# Fitting a minibinder to dipeptidase E

The surface in question belongs to peptidase S51 dipeptidase E from Actinomycetes. It is a patchwork of helices and loops, with exposed prolines, tyrosines and leucines set among charged side chains. A 63-residue minibinder, made of two helices joined by a loop, lies across it.

Target sequence: MTTVNLLLLSLGFGAVPAFLSEATGKGLSQLQIGYLDDARIPYAGKPGARAERDRLTVAGYAVVDISAAQQDLEEIATTLDRVDAVYVAGGNTFALLWALRRAGAGDLLAERVRASLPYIGCSAGAVVVGPTIAPVEGLDDPADAPGRVDPRGLELIDTVVLPHADGQLPAYPAELIESVRRTYESRHHVTTLADDQALLVCGEQQVVVASDY

Starting binder: MTPAERALALIIDEALFQLEVARSARRMYEEKGNPEYAKTYAEIEEQLTEWVIDTNARVRARM

Backbone model:
Amino acid sequence: MTTVNLLLLSLGFGAVPAFLSEATGKGLSQLQIGYLDDARIPYAGKPGARAERDRLTVAGYAVVDISAAQQDLEEIATTLDRVDAVYVAGGNTFALLWALRRAGAGDLLAERVRASLPYIGCSAGAVVVGPTIAPVEGLDDPADAPGRVDPRGLELIDTVVLPHADGQLPAYPAELIESVRRTYESRHHVTTLADDQALLVCGEQQVVVASDY
Amino acid sequence: MTPAERALALIIDEALFQLEVARSARRMYEEKGNPEYAKTYAEIEEQLTEWVIDTNARVRARM
């Protein structure tokens, strides 16, 4: 019997330690976190591109890098079997989904998550697990992805997570986020997250929790 | 580096990443022909740039 365990962040990291402790039964020094950064492809080499990775290592987590765009499926599978959880970074959601589709990495990841691999997704990494990434086309430029991608998500949950909803992050004006929500809420369940909130998923149960910065 | 200095460096790096996100969004709205949102993101870029410069100056003044 297996349970899906997701922590879907907008920005704030605060819910991560308790989630990892509860989902793995391990302390900070015992954890290895697979860090999947394919959402950062358009930002490679630019200022701040490593900021999200550095947040994990400064907090004391051991990190193993995963690249869906660059690693073959066997290498990815081996890493997923070694790590205690996977953290999927924010960035461009279309680049992320493109990379996950390239060699079946997204299906592999979803299979492991359904088999109880704990999953943390931040921003783009939270959006990608839902039914579709189409809502974020006004936030993330699809042209910045290495190639075109069908916007169907990983379908691990039946709600569209829409992060950055409270206007606290300058690149995400609240009126733009509200416009996206209004456009898509008639077609999909939409779960908005303020930057200090996360969606915690345990099996069929979903709850919004505090995730302070 | 002290723990406080590491924390400030992370905050500055996160702001620099948000500056890159805003630049990407401005370019997208320019290409889409939406001058209102393109101008909004240009202003956000200016504000983030100014914040980073001011924050770095304050950190250096304390050191």

Every structure and outcome here is computed, not measured. Each mutant is compared with its parent, the best design up to that point, and all mutations are in the binder.

## 1. Gln18Val

Problem: What does Gln18Val, a shorter and nonpolar side chain in helix 1, do?

Solution: The mutant ranks worse, so Gln18 stays. Valine still meets target Leu169, as glutamine does, but binder Leu10 loses touch with target Val58. A β-branched residue may fit this helical position less comfortably.

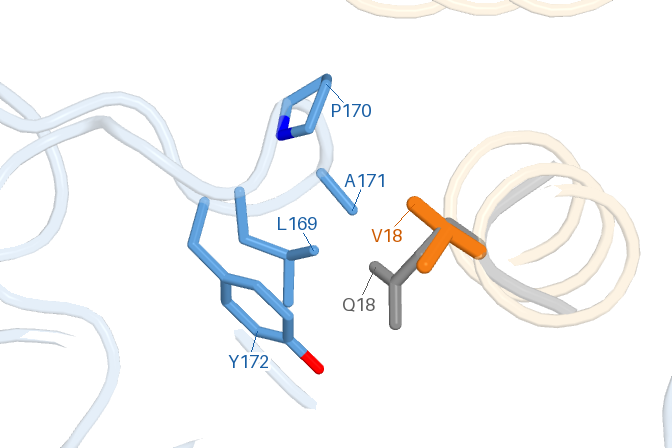
Gln18Val, with the old side chain in gray, the new one in orange, and target Leu169, Pro170, Ala171 and Tyr172 in blue. The close-ups each come from a single predicted structure, whose polar contacts are dashed; the text follows the consensus of the predictions, so the two can differ.

## 2. Glu30Gln

Problem: How does removing a negative charge from helix 1 with Glu30Gln affect the design?

Solution: The mutation is predicted to be neutral and is not kept. Neither side chain has a lasting contact with the target, which probably explains the indifference.

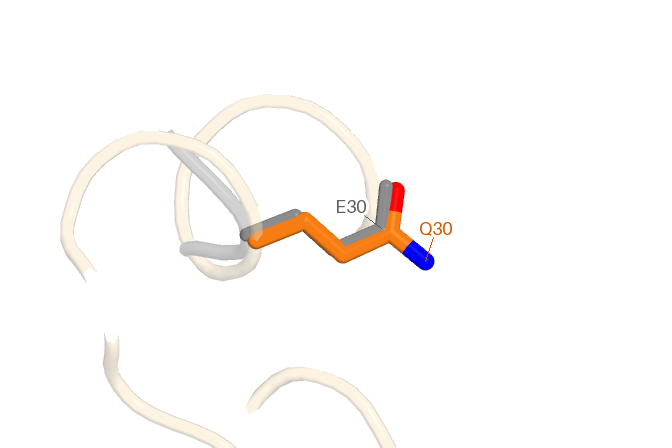
Glu30Gln, with no target residue near enough to draw.

## 3. Leu16Ala + Phe17Leu + Arg27Val

Problem: What happens when Leu16Ala + Phe17Leu + Arg27Val puts smaller side chains along helix 1?

Solution: Predicted binding is far weaker, and the parent stands. In the parent, binder Leu16 rests on target Pro47, binder Phe17 nestles against target Arg40, Tyr43 and Gly48, and binder Arg27 has no regular partner. The mutant cannot be placed reliably on the target. Lost hydrophobic packing is a likely cause, though no single mutation can be blamed.

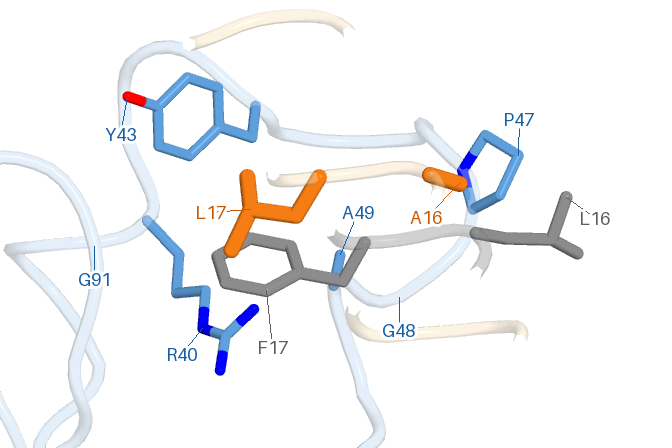
Phe17Leu and Leu16Ala beside target Arg40, Tyr43, Pro47 and Gly48.

## 4. Phe17Asp

Problem: How does Phe17Asp, exchanging a ring for an acid in helix 1, fare?

Solution: It ranks far lower, and Phe17 is retained. The ring covers target Arg40, Tyr43 and Gly48, whereas with aspartate no dependable binding mode emerges. This patch seems to need a broad nonpolar face, which a small charged group that is costly to bury cannot offer.

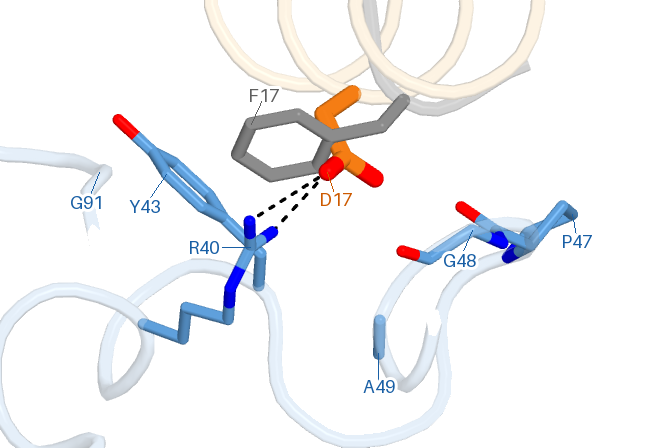
Phe17Asp with target Arg40, Tyr43, Pro47 and Gly48.

## 5. Val21Ile

Problem: Val21Ile adds one carbon to a side chain in helix 1; what follows?

Solution: The mutation is predicted to be deleterious and is dropped. Both residues touch target Tyr43, Ala171 and Tyr172, but binder Tyr41 loses its contact with target Pro173. The extra bulk may nudge the binder away from that loop.

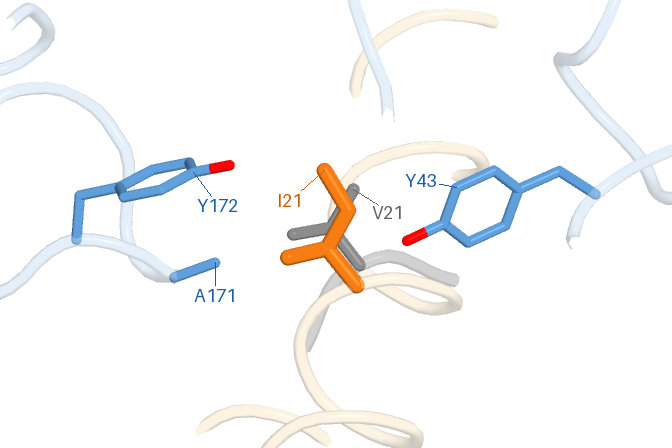
Val21Ile among target Tyr43, Ala171 and Tyr172.

## 6. Tyr41Phe

Problem: What is the effect of Tyr41Phe, which removes a hydroxyl group in helix 2?

Solution: This mutant ranks better and becomes the parent. Tyrosine hydrogen-bonds to the backbone of target Ala171 and leans on that residue and Pro173. Phenylalanine gives up the bond, keeps the packing and also reaches target Leu176. The hydrogen bond may not have repaid the cost of taking the hydroxyl out of water.

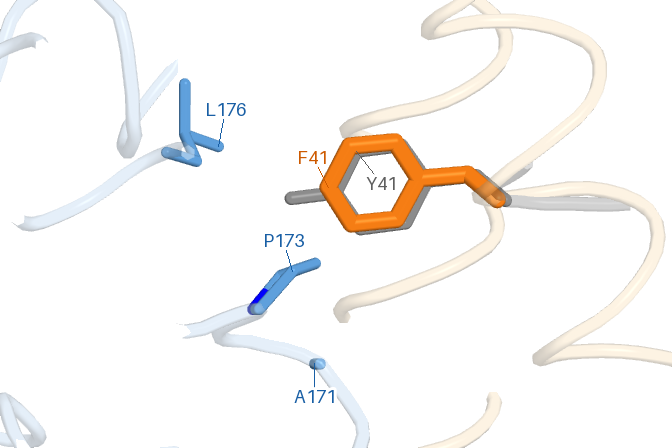
Tyr41Phe near target Ala171, Pro173 and Leu176.

## 7. Glu14Asn + Ile44Leu + Leu48Trp

Problem: How does the design respond to Glu14Asn + Ile44Leu + Leu48Trp, spread over both helices?

Solution: It ranks far worse, and the set is discarded. Binder Glu14 only grazes target Ala51 in the parent, while Asn14 meets target Tyr213, as binder Ile11 now does. Binder positions 44 and 48 stay on target Pro170, with the tryptophan adding target Leu169. Binder Phe41 loses target Leu176, but the contacts do not explain so large a fall.

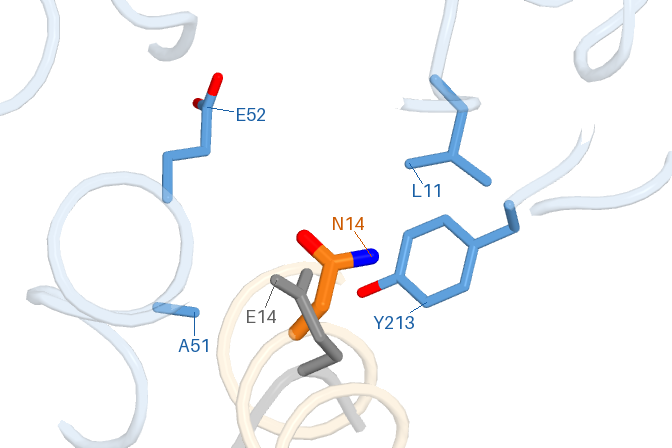
Glu14Asn with target Leu11, Ala51, Glu52 and Tyr213.

## 8. Leu10Tyr + Glu20Gln + Tyr29Leu

Problem: What comes of Leu10Tyr + Glu20Gln + Tyr29Leu, spaced along helix 1?

Solution: The combination is predicted to be strongly deleterious, so the parent remains. There, binder Leu10 lies against target Asp54 and Arg55, binder Glu20 against target Tyr43 and Lys46, and binder Tyr29 hydrogen-bonds to the backbone of target Gly138. The mutant has no trustworthy docked position. Crowding at 10, the missing charge at 20 or the lost hydrogen bond at 29 could each contribute.

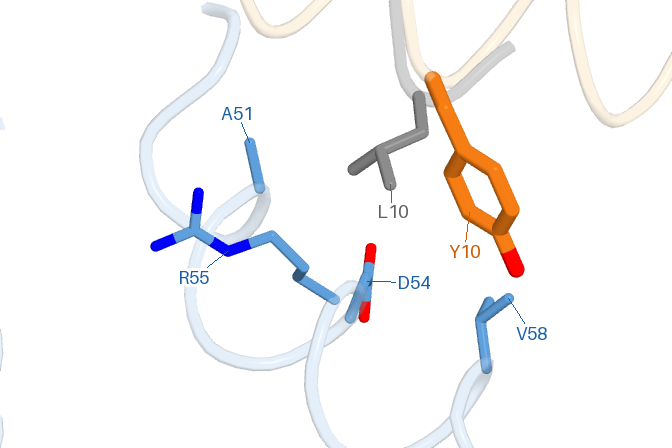
Leu10Tyr, with the mutant overlaid on the parent's pose, beside target Ala51, Asp54, Arg55 and Val58.

## 9. Ala22Phe

Problem: What does Ala22Phe, a new aromatic ring in helix 1, bring?

Solution: Predicted binding is much weaker, and Ala22 stays. Alanine just brushes target Ala171, while phenylalanine presses against it. Binder Glu20 and Met28 gain target Pro47 and Leu139, respectively, but binder Val21 loses target Ala171 and binder Tyr29 loses its bond to target Gly138. The ring probably acts as a wedge that shifts the helix.

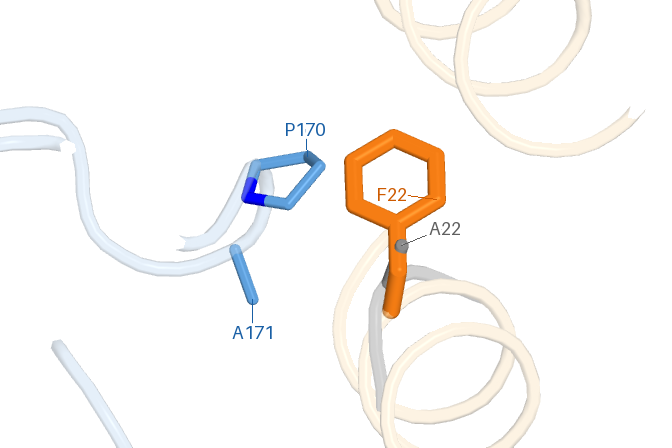
Ala22Phe next to target Pro170 and Ala171.

## 10. Ala38Val + Ile44Glu + Glu45Val

Problem: Where does Ala38Val + Ile44Glu + Glu45Val, in the loop and helix 2, leave the design?

Solution: It ranks higher, and all three mutations are carried forward. Binder Glu44 touches target Pro170 just as isoleucine does, presumably through its methylene groups, while positions 38 and 45 have no consistent target contact before or after. Binder Glu14 gains target Leu11 and Tyr213, binder Gln18 gains target Pro170, and binder Phe41 loses target Leu176. The binder may be settling differently, but the credit belongs to the set as a whole.

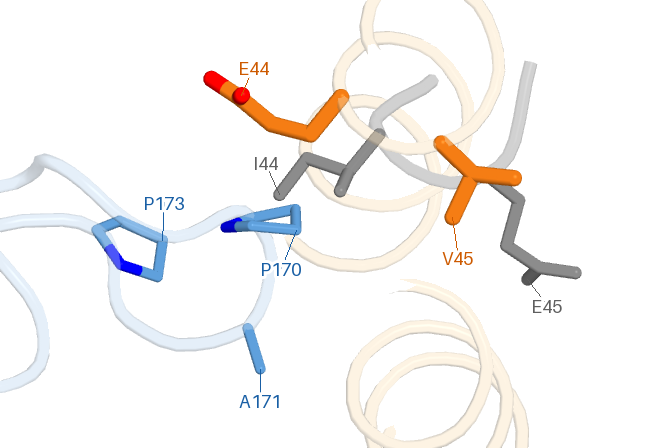
Ile44Glu and Glu45Val with target Pro170, Ala171 and Pro173.

## 11. Phe41Glu

Problem: How does Phe41Glu, exchanging a ring for an acid in helix 2, fare?

Solution: Predicted binding is stronger, making this the new parent. Phenylalanine sits on target Ala171 and Pro173, whereas glutamate has no stable hold on the target. Binder Ala25 now meets target Ala171, binder Tyr29 moves its hydrogen bond from the backbone of target Gly138 to that of Ala171, and binder Leu10 gains a backbone hydrogen bond to target Tyr213. Binder Gln18 and Val21 let go of target Pro170 and Ala171, respectively.

An aromatic ring at 41 is evidently dispensable in this parent. Removing it may let helix 1 sit more favorably against the target loop.

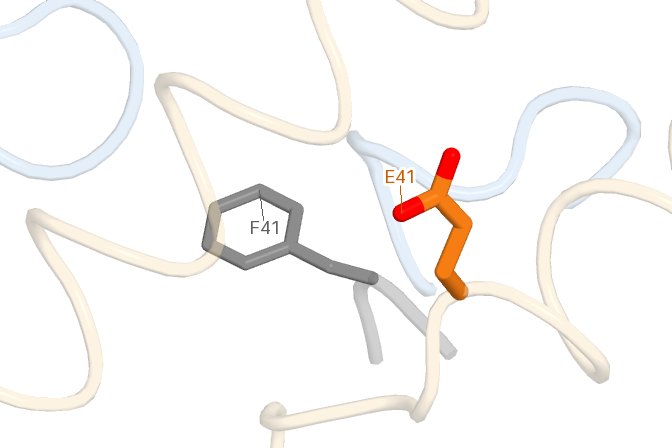
Phe41Glu, with the old binder overlaid on the new pose and no target residue near enough to draw.

## 12. Tyr29Arg

Problem: What changes when Tyr29Arg puts a positive charge late in helix 1?

Solution: The ranking is about the same, so Tyr29 stays. Arginine keeps the hydrogen bond to the backbone of target Ala171 and adds one to that of Gly138, but lacks tyrosine's contact with target Leu176. Binder Glu31 also ceases to sit near the like charge of target Asp141. Gains and losses appear to cancel.

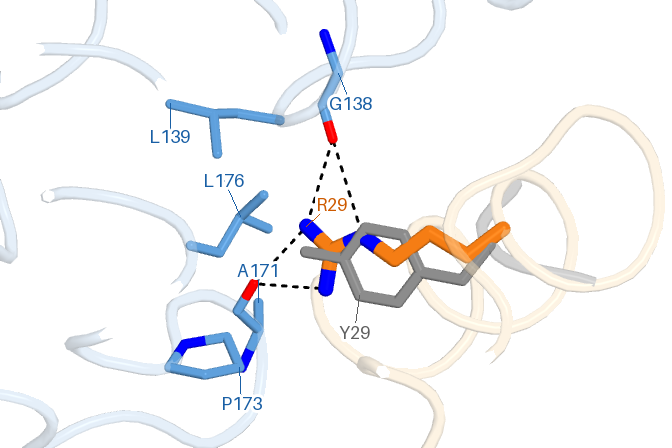
Tyr29Arg with target Gly138, Leu139, Ala171, Pro173 and Leu176.

## 13. Arg58Lys

Problem: What results from Arg58Lys, a swap of basic residues late in helix 2?

Solution: Predicted binding is essentially unchanged, and the parent is kept. Arginine forms a salt bridge with target Asp212, while lysine finds no regular partner. A new salt bridge between binder Arg27 and target Asp144 may compensate, or the original may simply be worth little.

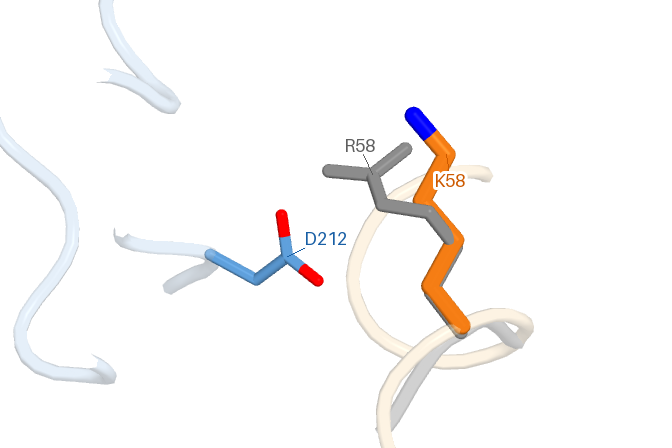
Arg58Lys near target Asp212.

## 14. Lys32Glu

Problem: How does Lys32Glu, a charge reversal at the end of helix 1, play out?

Solution: The mutant ranks far lower and is set aside. Lysine only skims target Glu137, Asp141 and Pro142, yet with glutamate the binder's placement becomes uncertain. Charges act at a distance, so repulsion from this acidic stretch is a plausible cause.

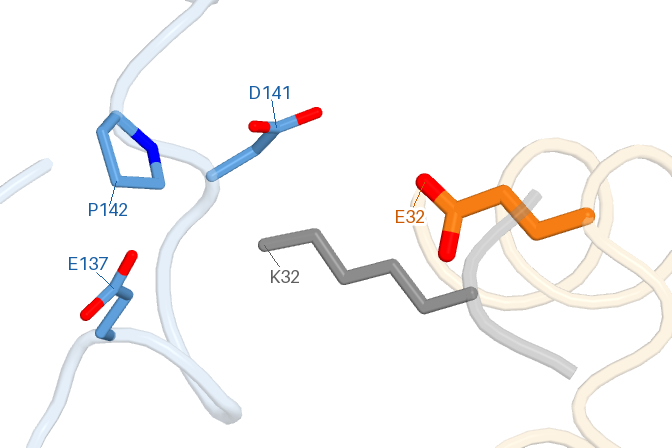
Lys32Glu, with the mutant overlaid on the parent's pose, near target Glu137, Asp141 and Pro142.

## 15. Gln47Leu

Problem: What does Gln47Leu, trading an amide for a hydrocarbon in helix 2, do?

Solution: It is predicted to be neutral, and Gln47 remains. Glutamine hydrogen-bonds to the backbone of target Gly167 and Gln168 and touches Pro170. Leucine keeps only the proline contact, and binder Asp13 loses target Ala51. Those hydrogen bonds may offer little advantage over bonds to water.

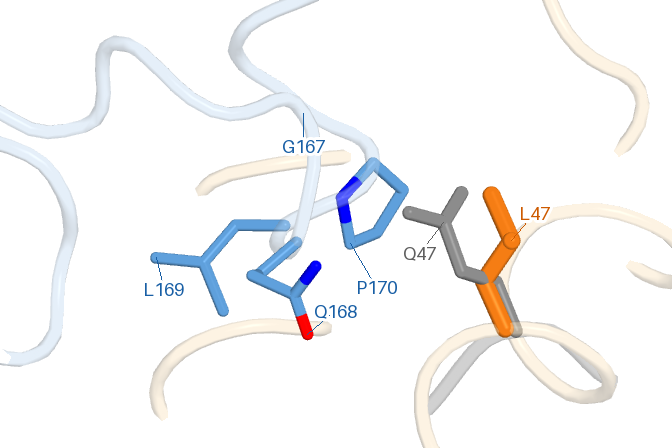
Gln47Leu beside target Gly167, Gln168, Leu169 and Pro170.

## What this target wants from a binder

The best design carries Ala38Val + Tyr41Glu + Ile44Glu + Glu45Val. It ranks far better than the start, and its interface is predicted with confidence.

Final binder: MTPAERALALIIDEALFQLEVARSARRMYEEKGNPEYVKTEAEEVEQLTEWVIDTNARVRARM

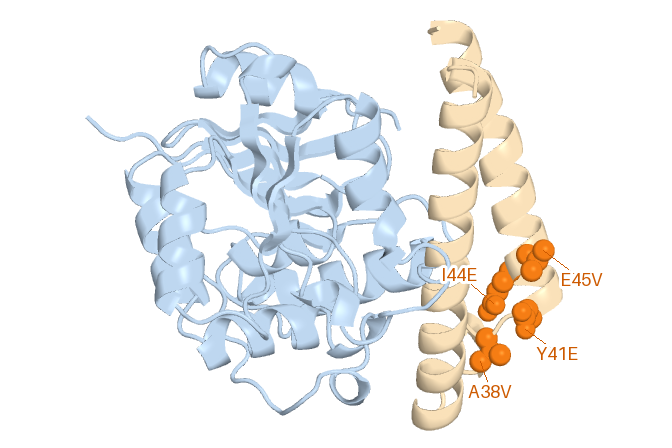
The final complex, with the target in pale blue, the binder in pale orange, and side chains that differ from the start as orange spheres.

The predictions favor keeping the binding face of helix 1, which carries much of the interface. They call for a large nonpolar ring at binder position 17, against target Arg40, Tyr43 and Gly48. Beside the target loop from Leu169 to Tyr172, they prefer glutamine to valine at binder position 18, valine to isoleucine at 21, and alanine to phenylalanine at 22. At 29, tyrosine and arginine both serve, each donating a hydrogen bond to the target backbone. Binder Leu10, Glu14, Leu16, Glu20 and Leu48 also line the interface, though they were changed only in groups.

Helix 2 is more forgiving. It covers target Pro170 through binder positions 44, 47 and 48, and reaches target Tyr213 through binder Trp51 and Thr55. Leucine at 47 and lysine at 58 are tolerated, and at 41 the predictions favor a glutamate that leaves the target alone over a ring that touches it.

The single changes they most strongly disfavor are aspartate at binder position 17, a bulky ring at 22, and a negative charge at 32, facing target Glu137 and Asp141.